The target is the single-stranded DNA-binding protein of Corynebacterium.

Target sequence: MIDFEYRAGTLVSPPEIRFTPNTGTTCLTLRLGQSNSRYNDEAGRWERVKEHYFDVVVWPIRRGETTIDLPTIAEAVLEKGSRVVVRGRFETRKWVNKRGDDVYSTEFVADSVFVDALSLGEQAAGGDPGGASGQAGPAPQNSGDTPPWM

Starting minibinder: SERERLLNFVASLLIIPLSEGSAEEARRRARRALRAVREALRRGVSREELDRAKNRYFEAYLRRLR

A model of the two together, with the target as the first chain:
Amino acid sequence: MIDFEYRAGTLVSPPEIRFTPNTGTTCLTLRLGQSNSRYNDEAGRWERVKEHYFDVVVWPIRRGETTIDLPTIAEAVLEKGSRVVVRGRFETRKWVNKRGDDVYSTEFVADSVFVDALSLGEQAAGGDPGGASGQAGPAPQNSGDTPPWM
Amino acid sequence: SERERLLNFVASLLIIPLSEGSAEEARRRARRALRAVREALRRGVSREELDRAKNRYFEAYLRRLR
């Protein structure tokens, strides 16, 4: 039985919609900021471990005979600062970079996105609010090793 | 109590699933939720109380999905 995982985080930048180069399939990338806490059994208390960022990839979802365009829905609703919970799984993909080397990329592939309404303004709920660009998470490698689906 | 009924009602609106509808429906749900939040705040409910009620509702929701 396959276990799904839940991850909570805050968008640290606006959601980015992209189209795959070969098929034109829509996908959405979310960059989430996360403050990890762990119960320390020795100390008997919760401790903040680290802040880190991770990317979530959102694809259109087939539900029976219909396809839900979750990338477009999430892009229209979410903004920098939105608090979300995502359900999905980490997936590792193999691809070949420009130098011919095998490269492995791990990403959280979400099949469900939930937004905390308290983290939205009425502008985000109602339409096309301008989003200010914020600080992005850690930069990708500078070797040009960006996966083709990104 | 009236206050507890208000908290439970607002909590049921605060977590909006995006994978179940359209962007327009999600926006409508968000507007309704924020309106309910404003009314609760006007009646003296704190944002912390709303967060706790939201978290309780979401945990119950996740248990139903298991």
């Amino acid at each position: 039985m396959i276990d799904f995982e839940y991850r909570a985080g805050t968008l640290v930048s606006p959601p980015e919609i992209r189209f795959t180069p070969n098929t034109g399939t829509t996908c959405l990338t979310l960059r989430l900021g996360q403050s990890n806490s762990r119960y320390n059994d020795e100390a008997g208390r919760w401790e903040r471990v680290k802040e880190h960022y991770f990317d979530v990839v959102v694809w259109p979802i087939r539900r029976g005979e219909t396809t839900i365009d979750l990338p477009t829905i999430a892009e229209a609703v979410l903004e920098k600062g939105s608090r979300v919970v995502v359900r999905g799984r980490f997936e590792t993909r193999k691809w070949v970079n420009k130098r011919g080397d095998d490269v492995y990329s791990t990403e959280f592939v979400a099949d469900s996105v939930f937004v905390d309404a308290l983290s939205l303004g009425e502008q985000a709920a109602g339409g096309d609010p301008g989003g200010a660009s914020g600080q992005a998470g850690p930069a990708p490698q500078n070797s040009g090793d960006t996966p083709p689906w990104m | 109590s009236e206050r507890e009924r208000l908290l439970n009602f607002v909590a049921s609106l605060l977590i909006i699933p995006l994978s179940e509808g359209s962007a327009e429906e999600a926006r409508r749900r968000a507007r309704r939720a924020l309106r309910a939040v404003r009314e609760a705040l006007r009646r003296g409910v704190s944002r912390e109380e709303l967060d706790r009620a939201k978290n309780r509702y979401f945990e119950a929701y996740l248990r139903r999905l298991r």

None of these binders has been made or assayed, so every structure and every effect on binding is a prediction.

The first step, R38H, leaves predicted binding unchanged. Arg38, on the binder's second helix, forms a salt bridge with the target's Glu122. The shorter, mostly uncharged histidine makes no lasting contact with the target, which suggests that the bridge contributes little. The starting design remains the parent sequence.

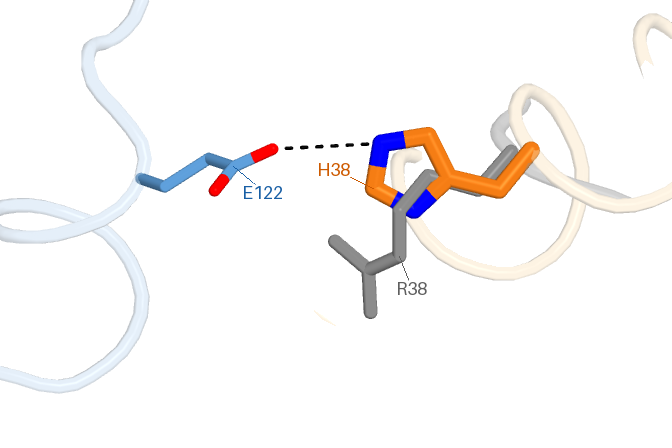
R38H beside target Glu122, with the old side chain in gray, the new one in orange and target residues in blue. These views use one predicted model apiece and draw its polar contacts as dashes; the text goes by what most predictions agree on, which may be fewer bonds.

With I16E, the modelled interface deteriorates sharply. Ile16 sits in the binder's short strand, where its backbone hydrogen-bonds to that of the target's Val115 and its side chain rests against Val115 and Ala117. The glutamate variant has no reliable placement on the target. A charged residue that is less suited to strands is probably a poor match for this nonpolar spot, and the swap is dropped.

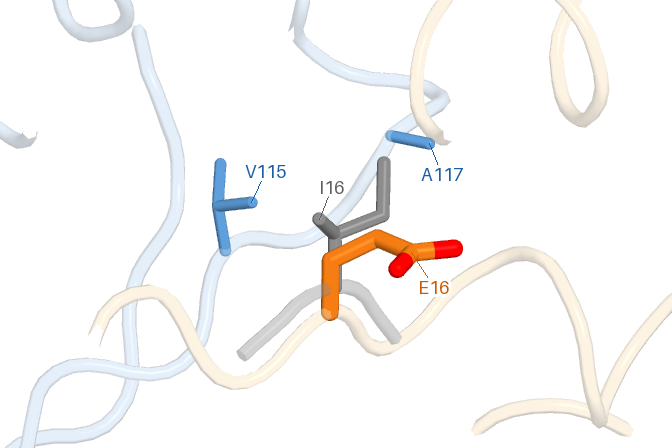
I16E with target Val115 and Ala117.

R38N performs about as well in silico as the parent sequence. Like histidine, the short, neutral asparagine gives up the salt bridge to target Glu122 and finds no stable partner in its place. The ion pair again looks dispensable, but removing it gains nothing, so Arg38 stays.

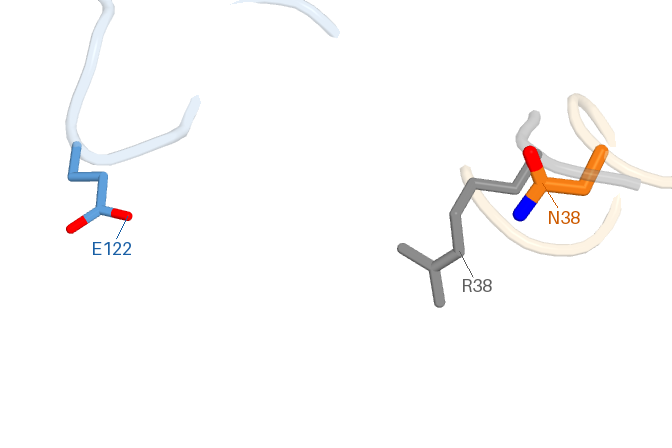
R38N with target Glu122.

The next step combines I16K, A26R, R47A and Y61F, and predicted binding is greatly reduced. In the parent sequence, Ile16 pairs with the target's strand and Tyr61, on the third helix, lies against target Phe114. Ala26 and Arg47 only graze the target's Val77 and Leu118, respectively. The variant cannot be positioned with confidence and is discarded. Another charge at position 16 is a plausible cause, though the swaps cannot be judged separately.

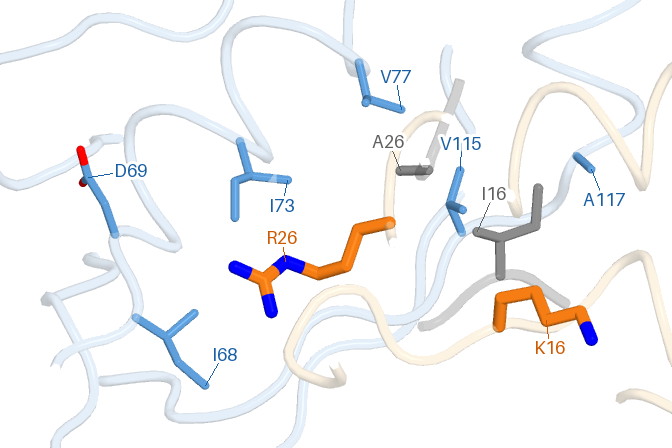
I16K and A26R with target residues including Ile73, Val77, Val115 and Ala117.

Together, I16L, R31P, L62F and L65E are predicted to destabilize the complex severely. Besides Ile16, they replace Arg31, which hydrogen-bonds to the backbone of target Ala125, and Leu62 and Leu65, which respectively press on and brush target Tyr6. No dependable bound arrangement emerges, and the set is dropped. Proline lacks a backbone NH and could break the second helix, so this result does not show whether leucine alone is tolerated at position 16.

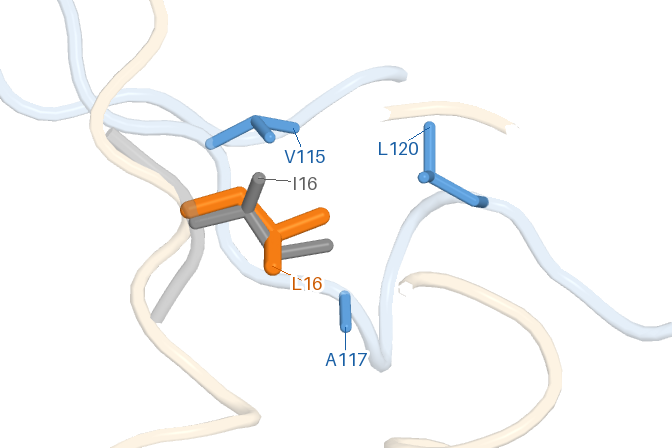
I16L with target Val115, Ala117 and Leu120.

A variant carrying L18F, R27Y, R31S and D51Y underperforms by a wide margin in silico. The binder's Leu18, just past the strand, nestles among the target's Ala74, Val77, Leu78, Val113 and Val115, and shares a backbone hydrogen bond with Val113. Arg31 bonds to target Ala125, while Arg27 and Asp51 make only glancing contact. The variant's position on the target is uncertain. Phenylalanine may be too bulky for the leucine's pocket, although the other swaps could share the blame. None is kept.

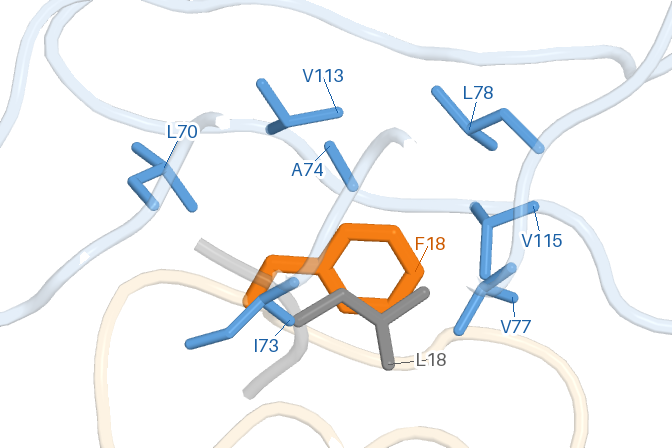
L18F among target Leu70, Ile73, Ala74, Val77, Leu78, Val113 and Val115.

Predicted binding holds level with L62A. Near the end of the third helix, the small alanine still touches target Tyr6, as leucine does. Elsewhere, the binder's Ile15 gains contact with target Asp116 and its Ala30 loses contact with target Ala125. Leucine's extra bulk seems unnecessary here, but the parent sequence stands.

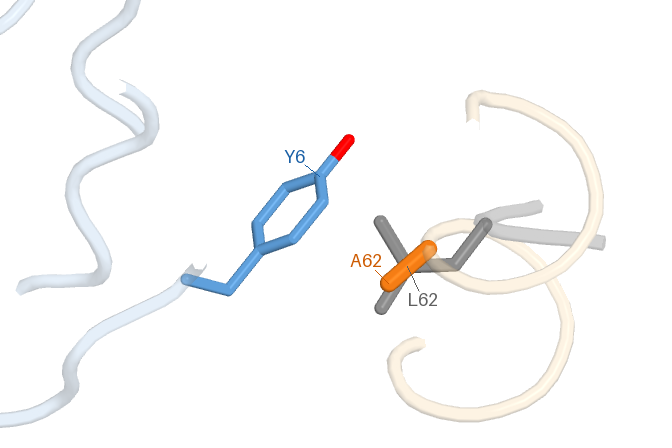
L62A with target Tyr6.

L62Y leaves the modelled interface neither better nor worse. The tyrosine lies against target Tyr6, and the binder's Ala30 again slips away from target Ala125. Since both a small side chain and a large ring are accepted, position 62 appears to be a forgiving edge of the interface. Leucine is retained.

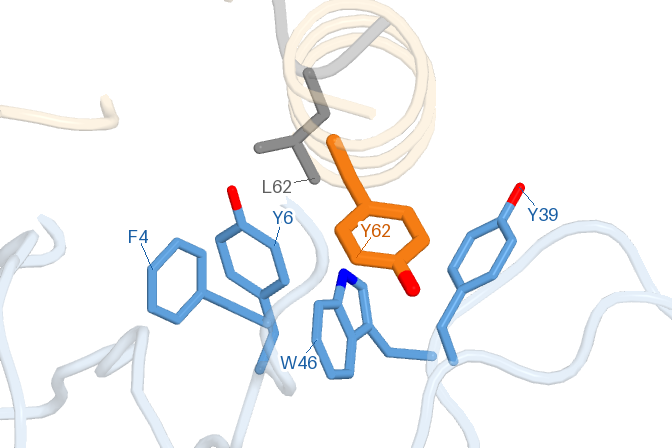
L62Y with target Phe4, Tyr6, Tyr39 and Trp46.

K54Y is predicted to have little effect on the stability of the complex. Lys54, on the third helix, leans on the target's Asp116 and forms a salt bridge with it, but also sits near the like charge of target Arg83. Tyrosine keeps the packing while removing both the attraction and the repulsion, which may roughly cancel. The contact between binder Ala30 and target Ala125 is lost here too, and the swap is not adopted.

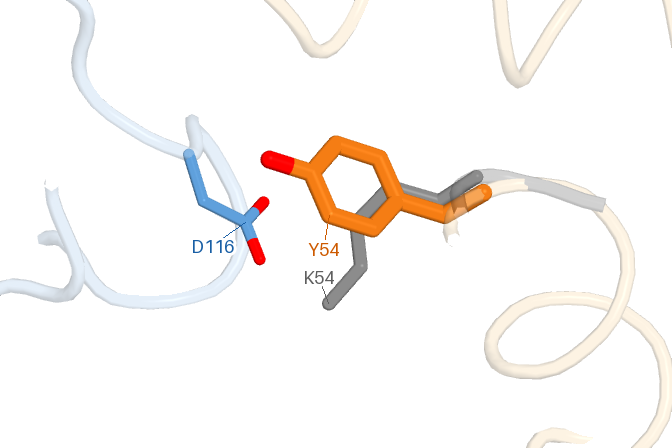
K54Y with target Asp116, shown with the old binder laid onto the new pose.

Under I16A, predicted binding falls steeply. The variant has no convincing placement, even though alanine could in principle make the same backbone bond to target Val115. Glutamate and alanine each fail as lone swaps, which points to isoleucine's side chain itself. Its branched, hydrophobic shape probably both favors the extended strand and covers the target's Val115 and Ala117. Ile16 stays.

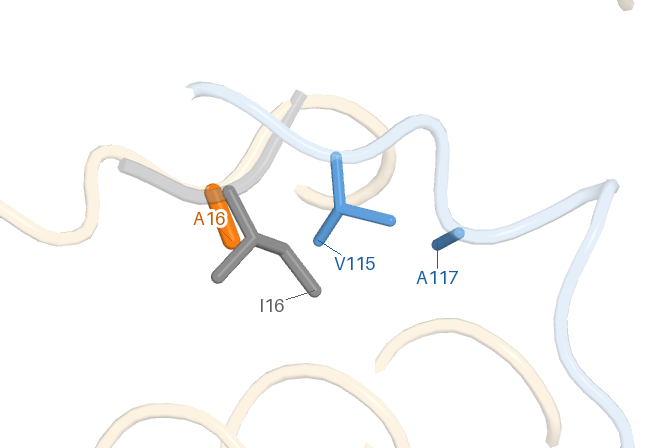
I16A with target Val115 and Ala117, the variant laid onto the earlier design's pose.

R31K matches the parent sequence in silico. Lysine preserves the positive charge on the second helix but does not maintain arginine's hydrogen bond to the backbone of target Ala125, or any other contact. That bond seems to be worth little on its own, and the parent sequence is unaltered.

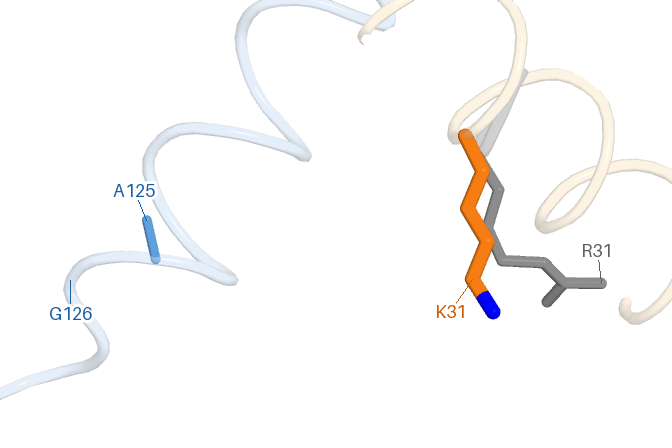
R31K with target Ala125 and Gly126.

When L14A, L18F, G21P and A23P are made together, the modelled interface deteriorates badly. The binder's Leu14 normally rests on target Leu118 and bonds backbone to backbone with target Ala117, and Leu18 fills the hydrophobic pocket. Gly21 skims the target's Ile68 and Ile73, and Ala23 sits against Ile73. No trustworthy complex is obtained. Lost packing, a crowded pocket and prolines stiffening the loop and the start of the second helix could all contribute, and the whole set is dropped.

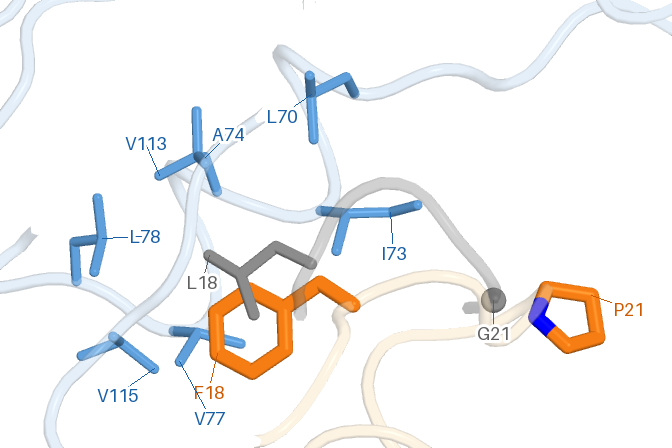
L18F and G21P with target residues including Ile73, Val77, Leu78 and Val113, the variant laid onto the earlier design's pose.

D51E improves predicted binding. Asp51, on the third helix, only just reaches the target's Arg83 and Leu118. Glutamate carries the same charge one methylene farther out, forming a salt bridge with Arg83 and packing against Leu118. These gains apparently outweigh a new approach to the negative charge of target Asp116. This variant becomes the parent sequence, in which the binder's Arg47 also pairs with target Glu122 and its Leu62 also reaches target Tyr39 and Trp46.

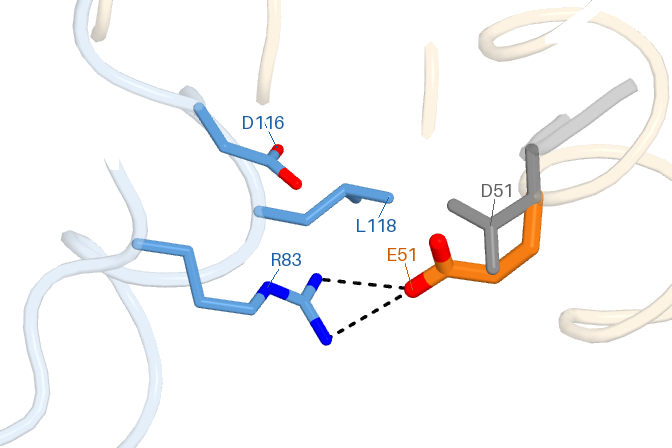
D51E with target Arg83, Asp116 and Leu118.

The combination of I16M, L18I, R47P and L62E is predicted to destabilize the complex greatly. It alters the strand residue paired with target Val115 and the leucine in the pocket. It also replaces Arg47, which contacts the target's Leu118 and Glu122, with proline, and puts an acid where Leu62 meets the target's aromatic side chains. The variant cannot be placed reliably and is set aside. The swaps at 16 and 18 conserve hydrophobicity but change shape, which may matter, though neither is tested alone.

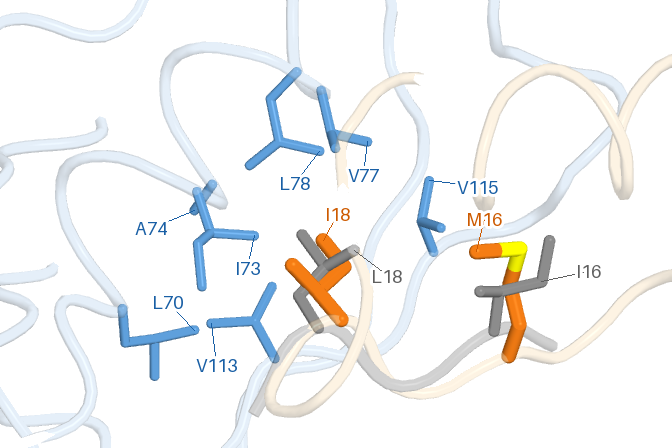
L18I and I16M with target residues including Ala74, Val77, Leu78, Val113 and Val115.

G21A underperforms heavily in silico. Glycine and alanine alike make only faint contact with target Ile73, so the contacts do not explain the loss. One possibility is that the binder's loop between the strand and the second helix needs a backbone conformation that only glycine adopts easily. Gly21 is kept.

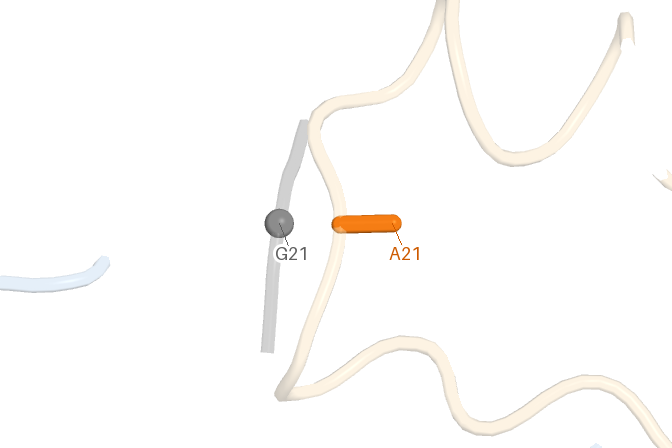
G21A, with no target residue near enough to be drawn.

With K54R, predicted binding is reduced. Arginine retains the salt bridge to target Asp116, remains close to target Arg83 and adds packing on target Leu118. However, the binder's Glu51 loses its salt bridge to Arg83. The larger charged group may upset this cluster of charges by more than its extra contact repays, so the parent sequence keeps Lys54.

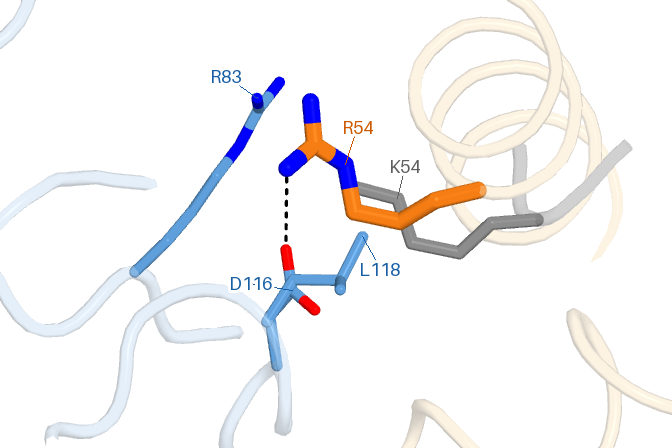
K54R with target Arg83, Asp116 and Leu118.

The step combining E4A, A30V, R47Y and R56A is predicted to stabilize the complex. Binder positions 4 and 56 make no persistent contact with the target before or after. On the second helix, Ala30 merely brushes target Leu120, whereas Val30 packs against the target's Leu120, Ala124 and Ala125. Next to it, Arg31 now hydrogen-bonds to Ala125 and rests against it.

On the third helix, Tyr47 gives up arginine's salt bridge with target Glu122 but escapes the repulsion from target Arg83. It still lies against target Leu118 and adds a hydrogen bond to that residue's backbone. Fuller packing at position 30 and less charge conflict at 47 are plausible sources of the gain, but no swap is isolated. All four are carried forward.

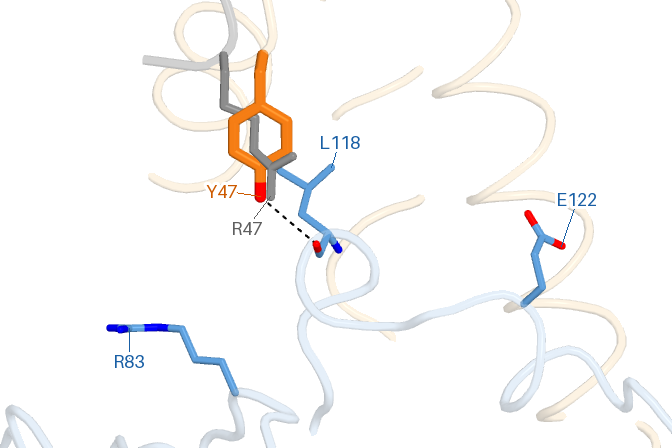
R47Y with target Arg83, Leu118 and Glu122.

The best design overall carries E4A, A30V, R47Y, D51E and R56A. It far outperforms the starting minibinder in silico, and its interface is modelled with confidence.

Final sequence: SERARLLNFVASLLIIPLSEGSAEEARRRVRRALRAVREALRRGVSYEELERAKNAYFEAYLRRLR

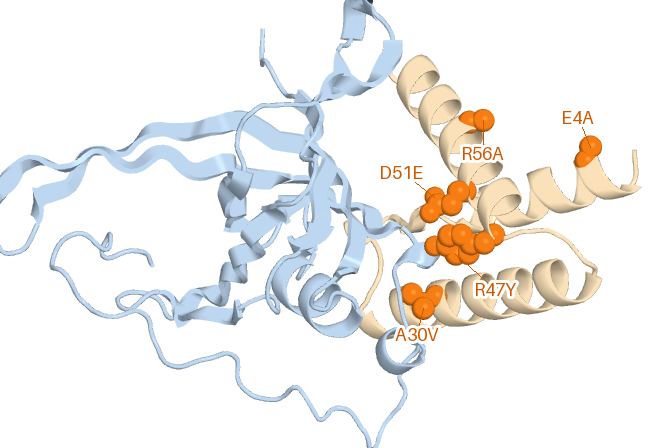
The whole final complex, with the target in pale blue, the binder in pale orange and side chains that differ from the start as orange spheres.

The predictions favor a binder that pairs its backbone with the target's Val113, Val115 and Ala117, here through binder positions 18, 16 and 14. Position 16 is best served by the branched, hydrophobic isoleucine. Leucine at 18 fills the pocket formed by the target's Ala74, Val77, Leu78, Val113 and Val115, and every variant replacing it fares much worse, though always with other swaps present. The following loop favors glycine at 21. Nonpolar side chains at binder positions 15, 17, 58 and 61 cover target Phe114, although their individual worth is untested.

Around this core, the models favor an acid at binder position 51 long enough to reach target Leu118 and Arg83, although its salt bridge to Arg83 is absent from the final model. Lysine is preferred to arginine at 54, opposite target Asp116. As part of a combined change, valine at 30 suits the nonpolar patch around target Leu120, and tyrosine at 47 suits target Leu118. Binder positions 31, 38 and 62 accept the lone swaps tried, with no predicted gain. The changes to avoid are a charged or very small residue at 16 and even a methyl group at 21. With less certainty, the predictions also argue against reshaping Leu18 or putting proline into the helices or the loop.